# Reading the interface between a minibinder and a gene transfer agent protein

The starting design is an 86-residue minibinder that lays its second and third helices against a bacterial gene transfer agent family protein.

Target sequence: MRDARIELDWADGTYSFRLAWSQLAELQEKCDAGPYVVLDRLRTHQWRVEDISSVIRIGLIGGGLEPAKALILTRRYVEDRPPLESVAYAVGILTAGLMGAPDEPLGEGEAPSPSETASTISPTENSGLAPSTEPEPQ

Starting design: NPSSSSLLRRFRRGMQILRRLLEELERRSGSENPEFELAAEYLRQMIRLAEKNGGKNISLIIFLAEFFAADARRLLRDDDDDDDDD

Folding the sequences together gives this model.
């Protein structure tokens, strides 16, 4: 399983973002919603402004940035700007946190799946139909 | 390194697909369908992210682009089905 860390060119530089378990738990508290719900709100135009700023701020802290600096950057580059400028970054950071970086597929390394029935690893898509085998239920 | 060339080709294809979907969302989003305007803005912001970050995290950006494209296709397909049902 791969670490959910990503490095993005954002704001005035290049920053590392990471939403590991403890960051996802903090996000859940700040947004009063599970991380999957926050992602769905971000993707369906139902977000609250704190969804956007919390993903980015908590992601910066999880990526190693000092909390005071993460707050300053988030105020300057998220809260002082139109929210839609930051929404794609929030989606990307949270997606990476929930799914891990998608570069080591467990099944067909790369089947360019023109058919969607390939053994996919998409967690939101497979909750109902795919055989989500639990090789490690712990 | 042939993997790098293959990833760049997938990235360019993904961007072309996003731009085509954006054009279709914009066409449907005129004054009559503000929902498509919001969806279009989401694609614009994803495209901006991808263009700014195309030299980094290219595998993740390809995945996100394909994911956003699938959501856009679903929205457009649902709209087509609603038109047929109406």
């Amino acid at each position: 399983m791969r670490d959910a860390r990503i490095e993005l060119d954002w704001a005035d530089g290049t920053y590392s973002f990471r939403l590991a378990w403890s960051q996802l738990a903090e996000l859940q508290e700040k947004c009063d919603a599970g991380p999957y719900v926050v992602l769905d709100r971000l993707r369906t135009h139902q977000w609250r402004v704190e969804d956007i700023s919390s993903v980015i701020r908590i992601g910066l802290i999880g990526g190693g940035l000092e909390p005071a600096k993460a707050l300053i950057l988030t105020r300057r580059y998220v809260e002082d700007r139109p929210p839609l400028e930051s929404v794609a970054y929030a989606v990307g950071i949270l997606t990476a946190g929930l799914m891990g970086a998608p570069d080591e597929p467990l099944g067909e390394g790369e089947a360019p799946s023109p058919s969607e029935t390939a053994s996919t690893i998409s967690p939101t898509e497979n909750s109902g139909l795919a055989p989500s085998t639990e090789p490690e239920p712990q | 390194n042939p993997s790098s060339s293959s990833l760049l080709r997938r990235f360019r294809r993904g961007m072309q697909i996003l731009r085509r979907l954006l054009e279709e969302l914009e066409r449907r989003s005129g004054s009559e369908n503000p929902e498509f305007e919001l969806a279009a803005e989401y694609l614009r912001q994803m495209i901006r992210l991808a263009e700014k970050n195309g030299g980094k995290n290219i595998s993740l950006i390809i995945f996100l682009a394909e994911f956003f494209a699938a959501d856009a296709r679903r929205l457009l397909r649902d709209d087509d089905d609603d038109d047929d049902d109406d």

Every structure and binding verdict here comes from computation, not experiment.

On binder helix 2, Tyr42 hydrogen-bonds to the target's Trp47 and Leu42 backbone, Leu49 rests on target Ala88 and Tyr89, and Asn53 hydrogen-bonds to the target's Tyr89 and Asp9 backbone. Helix 3 brings leucines and phenylalanines to the surface around target Val91, Gly92 and Thr95, while binder Asp71 forms a salt bridge with target Arg43. Each variant is built on, and compared with, the best design so far, called the baseline.

## The end of helix 2 and its neighbours

What happens with N53W + D71Q, one replacement on each contacting helix?

Prediction: The pair is expected to weaken binding greatly, and the variant has no reliable placement on the target. Tryptophan cannot reproduce Asn53's hydrogen bonds to target Asp9 and Tyr89, and glutamine lacks the charge that pairs Asp71 with target Arg43. Either loss could be responsible.

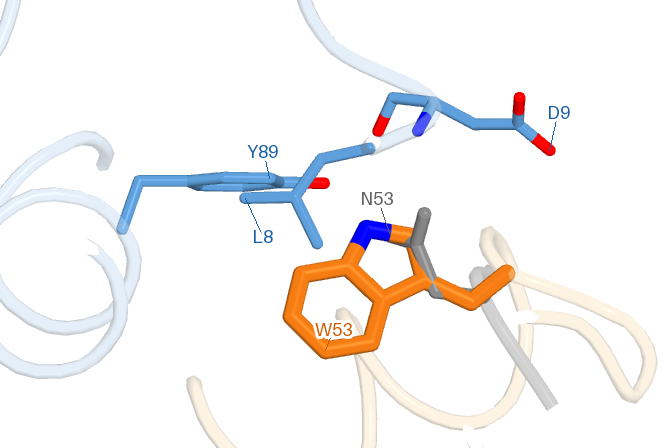
N53W laid onto the earlier pose near target Leu8, Asp9 and Tyr89, with the old side chain gray, the new one orange and target residues blue. Each close-up shows one of several predicted models, with close polar atoms joined by dashes; some don't hold up in repeat predictions, and the text doesn't count them.

How does L49K + K52M fare, moving a positive charge along helix 2?

Prediction: It is predicted to destabilize the complex severely, leaving the pose uncertain. Lysine probably suits the nonpolar patch at target Ala88 and Tyr89 poorly, while methionine removes a positive charge beside target Asp9. The two effects cannot be separated.

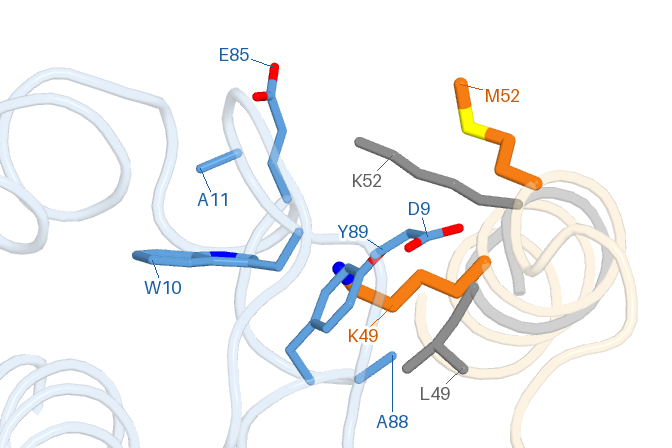
L49K + K52M laid onto the earlier pose, with target residues including Asp9, Ala88 and Tyr89.

What does G55K do near the end of helix 2?

Prediction: This replacement is predicted to strengthen binding, and it joins the baseline. The pose shifts, but neither residue makes steady contact with the target, so contacts do not explain the gain. Replacing a flexible glycine may steady the helix.

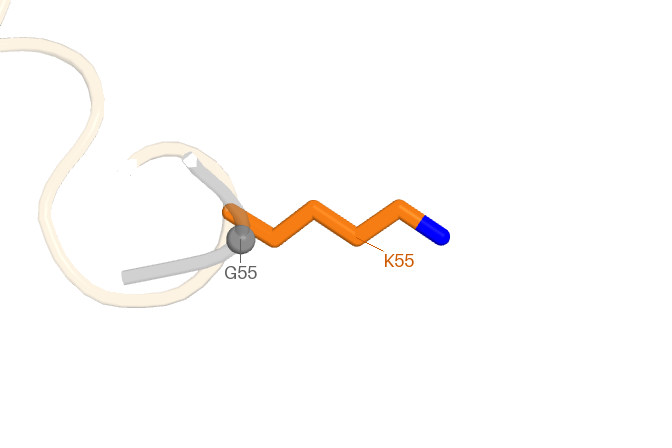
G55K, with the old binder laid onto the new pose and no target residue close enough to draw.

And K56R + L60F, on either side of the loop?

Prediction: Together they are predicted to stabilize the complex greatly, and both are carried forward. Arg56 keeps lysine's salt bridge to target Asp9 and adds one to Glu7. Where the baseline's Leu60 meets target Thr95, Phe60 reaches target Ile6, Gly92, Ala96, Ala101 and Pro102. As the binder resettles, its Ser59 gains a backbone hydrogen bond to target Glu104, and its Phe67 meets target Thr95 and Met99. Charge pairing and fuller nonpolar packing are both plausible causes.

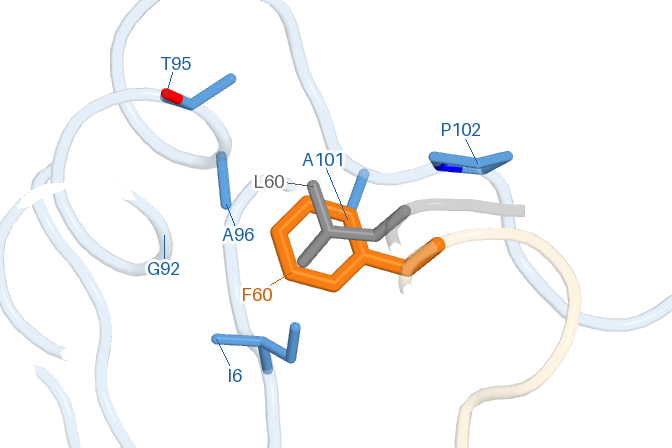
L60F among target Ile6, Gly92, Thr95, Ala96, Ala101 and Pro102.

What follows from L49I + N53S, which keeps one position nonpolar and the other polar?

Prediction: Binding is predicted to weaken sharply. Ile49 still lies against target Ala88 and Tyr89. Ser53 keeps the bond to the target's Asp9 backbone but loses the one to Tyr89, probably because serine is shorter. The shifted binder also gives up its Ser59 backbone bond to target Glu104. Neither replacement can be blamed alone.

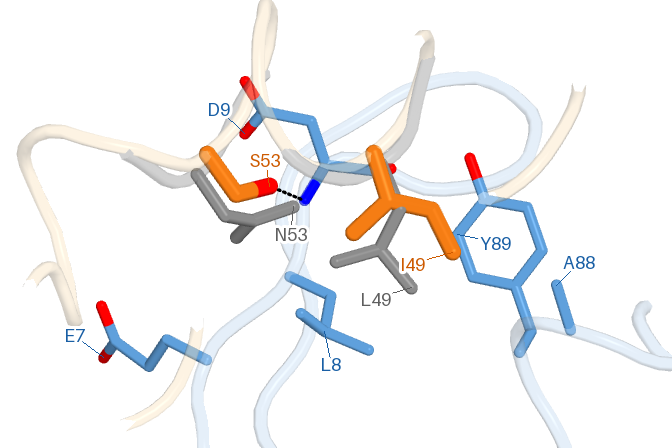
L49I + N53S near target Leu8, Asp9, Ala88 and Tyr89, with the old binder laid onto the new pose.

## Around target His45 and Leu84

What comes of enlarging a helix 2 side chain with A39I?

Prediction: The replacement is predicted to destabilize the complex greatly. Ala39 only grazes target His45, whereas isoleucine sits against it, and binder Phe67 loses target Thr95 and Met99. The branched side chain may crowd the interface, though these contacts hardly explain so large an effect.

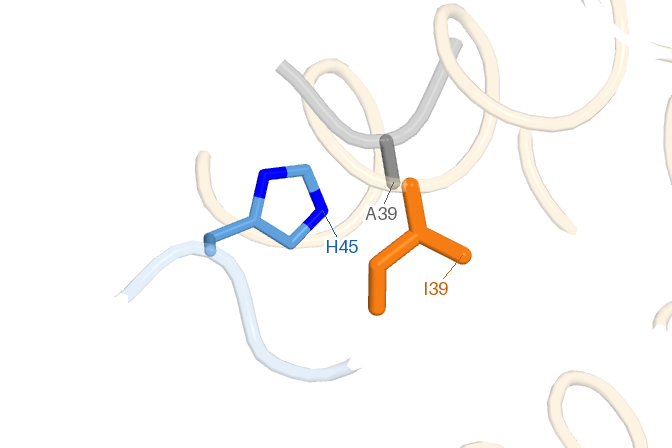
A39I beside target His45.

How are the two aromatic rings of E41F + L49Y received?

Prediction: They are predicted to weaken binding drastically, and no dependable pose emerges. In the baseline, Glu41 lies against target Leu84, and Leu49 against target Ala88 and Tyr89. One or both rings may be too bulky for helix 2 to seat.

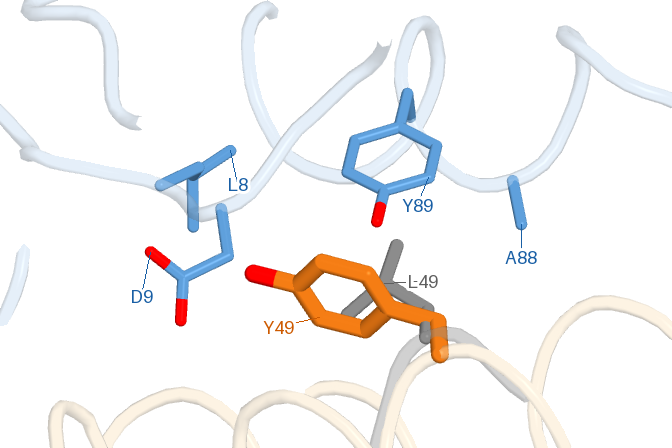
L49Y laid onto the earlier pose near target Leu8, Asp9, Ala88 and Tyr89.

What if two side chains shrink, as in L38A + F63V?

Prediction: Computed binding is about the same, and the baseline stays. On helix 2, Ala38 loses target Leu84 and only brushes His45. On helix 3, Val63 gives up target Met99. Those contacts appear dispensable, unless the shift in pose compensates for them.

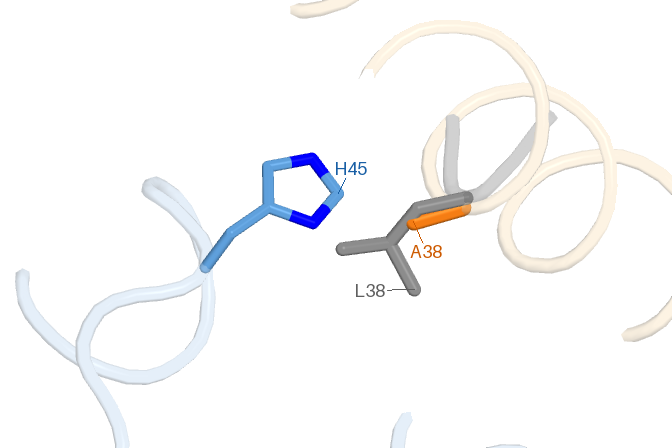
L38A beside target His45, with the old binder laid onto the new pose.

## Along the target strand

Does K52R, exchanging one positive residue for another on helix 2, make a difference?

Prediction: The complex is expected to be about as stable as before, so lysine remains. Arg52 keeps the contact with target Asp9, touches Trp10 and hydrogen-bonds to the backbones of Asp9 and Ala11. The new bonds may only repay the cost of displacing water and ordering a long side chain.

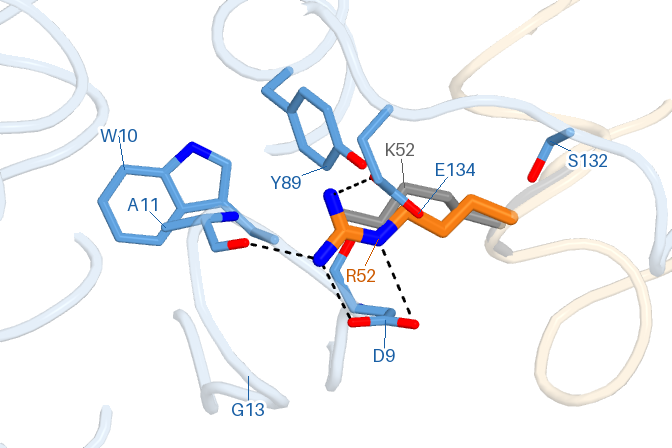
K52R with target residues including Asp9, Trp10 and Ala11, the old binder laid onto the new pose.

What about N57Y, in the binder's loop?

Prediction: It is predicted to weaken binding greatly. Tyr57 retains asparagine's hydrogen bond to the target's Glu7 backbone and adds packing against Ile6 and Glu7. But the pose moves, and the binder loses Arg56's packing on target Glu7, Phe67's contact with target Met99 and Asp71's salt bridge to target Arg43. Accommodating the ring seems to cost more elsewhere than it gains locally.

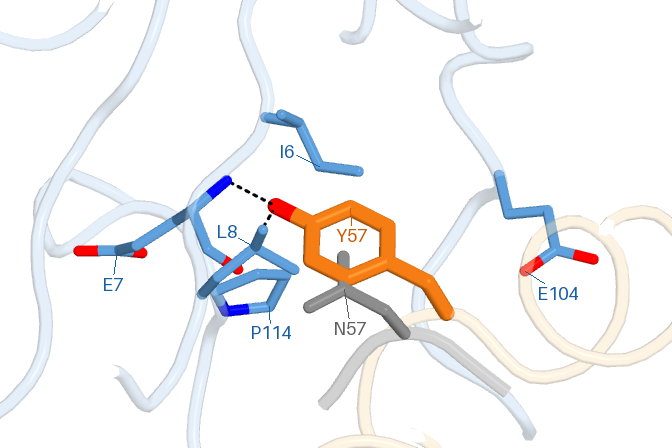
N57Y with target residues including Ile6, Glu7 and Leu8.

## The binder's aromatic side chains

How does helix 3 respond to F67L?

Prediction: Modelled binding is essentially unchanged, and the baseline keeps phenylalanine. Leu67 still leans on target Arg43 but no longer reaches Thr95 or Met99, suggesting that a smaller nonpolar side chain suffices here.

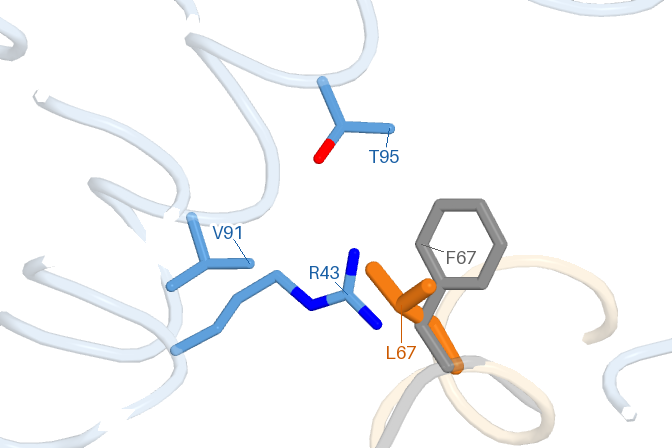
F67L near target Arg43, Val91 and Thr95, with the old binder laid onto the new pose.

What is the effect of Y42F, which removes a hydroxyl from helix 2?

Prediction: This variant is predicted to destabilize the complex. The hydrogen bonds to the target's Trp47 and Leu42 backbone disappear. The ring stays on target His45 and Val87 but trades Leu84 for Ala88 and Val91. The hydroxyl probably anchors it in a way that nonpolar contact cannot replace.

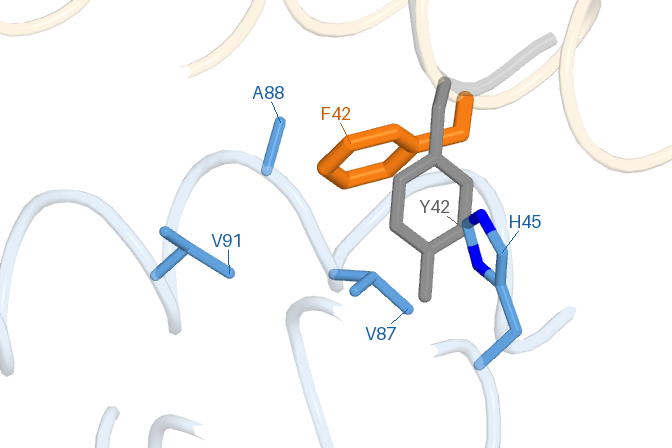
Y42F near target His45, Val87, Ala88 and Val91, with the old binder laid onto the new pose.

## Helix 1

What does L7M change?

Prediction: Binding is expected to stay much the same, and the replacement is not kept. Leu7 only skims target Glu108, and methionine finds no lasting partner, consistent with a peripheral position.

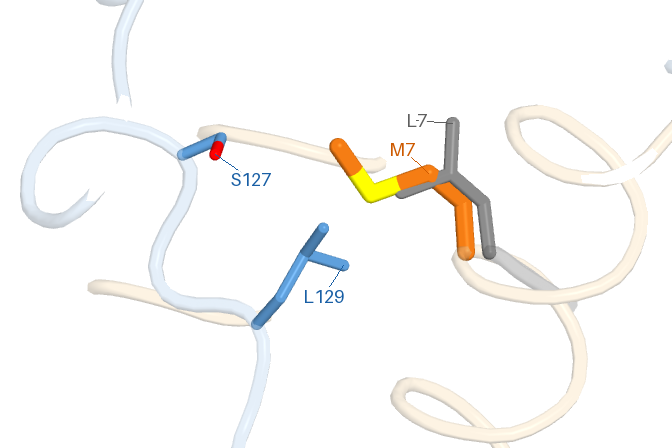
L7M with target Ser127 and Leu129, the old binder laid onto the new pose.

## Facing the target from Leu84 to Pro102

Where does E41Y leave the design?

Prediction: It is predicted to weaken binding severely. Tyrosine contacts target Leu84 as glutamate does, but the binder shifts. Its Leu38 and Tyr42 both leave target Leu84, and Tyr42 loses its bond to target Trp47. A ring at binder position 41 may displace its neighbours, which also fits the variant containing E41F.

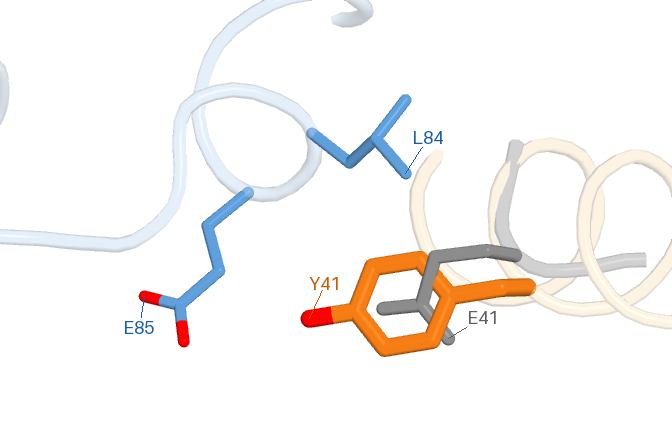
E41Y beside target Leu84 and Glu85.

How do the long, flexible side chains of M46K + L49M fare on helix 2?

Prediction: The pair is predicted to destabilize the complex. Lys46 settles against target Ala88, which Met46 scarcely reaches, while Met49 keeps leucine's partners. Binder Phe68 loses target Ala88 and Val91 as the pose moves. A charge on this nonpolar patch may be unfavorable, but L49M could contribute too.

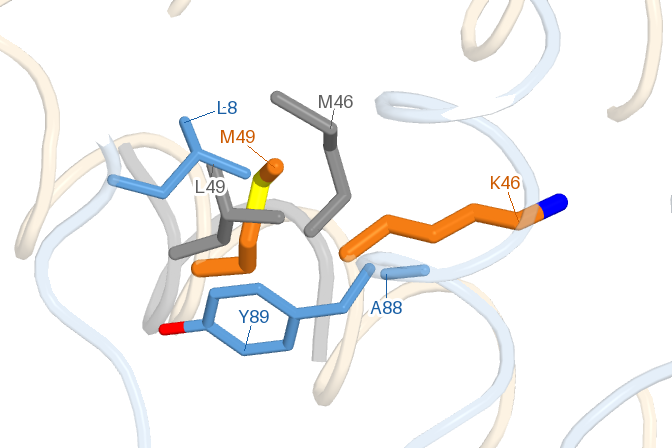
M46K + L49M near target Leu8, Ala88 and Tyr89.

What happens when Y42R + L49Q makes helix 2 more polar?

Prediction: Binding is predicted to weaken greatly, with no trustworthy pose to inspect. The variant removes the ring that lies on target His45, Leu84 and Val87, along with the leucine covering target Ala88 and Tyr89. Strongly polar groups probably match these largely nonpolar surfaces poorly.

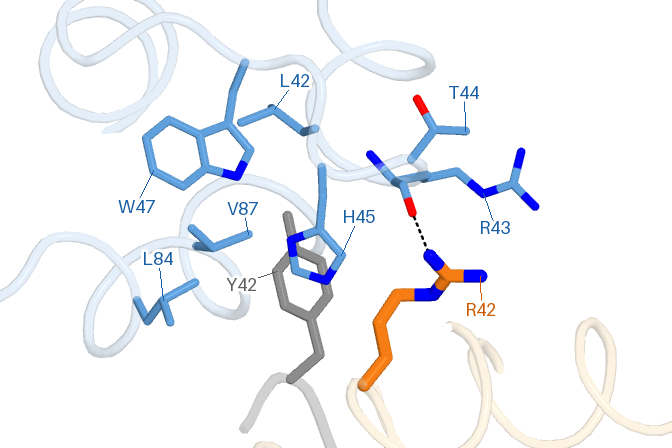
Y42R with target residues including Leu42, His45, Trp47, Leu84 and Val87.

And what does F60N do on helix 3?

Prediction: It is expected to destabilize the complex. Asn60 keeps target Ile6 and Pro102 but loses Gly92, Ala96 and Ala101. Because binder Arg56 is still present, this suggests that the ring makes its own contribution, probably by filling a nonpolar pocket.

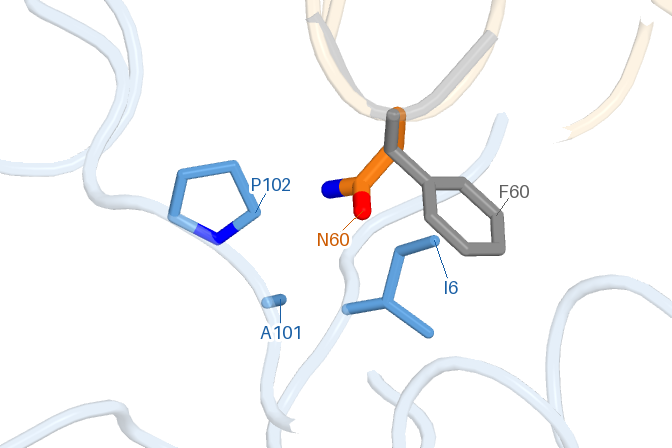
F60N near target Ile6, Ala101 and Pro102, with the old binder laid onto the new pose.

## The whole interface

The best design carries G55K + K56R + L60F and is predicted to bind far more strongly than the start, with a confidently modelled interface.

Final design: NPSSSSLLRRFRRGMQILRRLLEELERRSGSENPEFELAAEYLRQMIRLAEKNGKRNISFIIFLAEFFAADARRLLRDDDDDDDDD

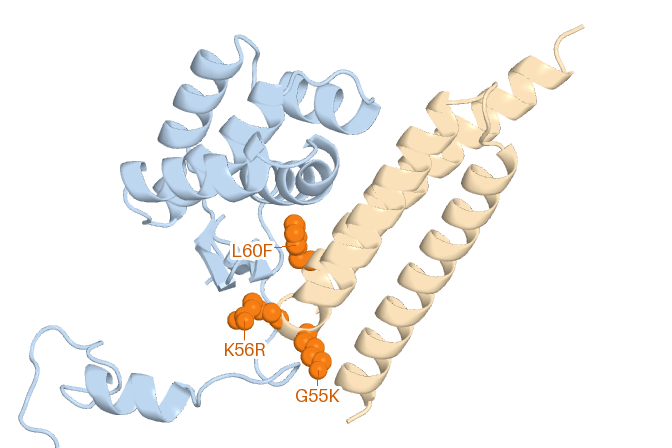
The final complex, with the target pale blue, the binder pale orange and side chains that differ from the start as orange spheres.

The predictions favor a nonpolar binder face held in place by specific polar contacts. Single replacements support tyrosine at binder position 42, bonded to target Trp47 and the Leu42 backbone, and a large nonpolar side chain such as phenylalanine at 60, between target Ile6 and Pro102. They also favor lysine over glycine at binder position 55. Paired replacements, which are less conclusive, favor the binder's Leu49 over target Ala88, its Asn53 bridging target Asp9 and Tyr89, and its Arg56 facing the acidic target Glu7 and Asp9.

Binder positions 7, 38, 52, 63 and 67 tolerate the replacements tried. The predictions disfavor added bulk at 39, rings at 41 or 57 and, more tentatively, charged or polar residues at 46 and 49. A new contact is worth seeking only if the rest of the interface can stay seated around it.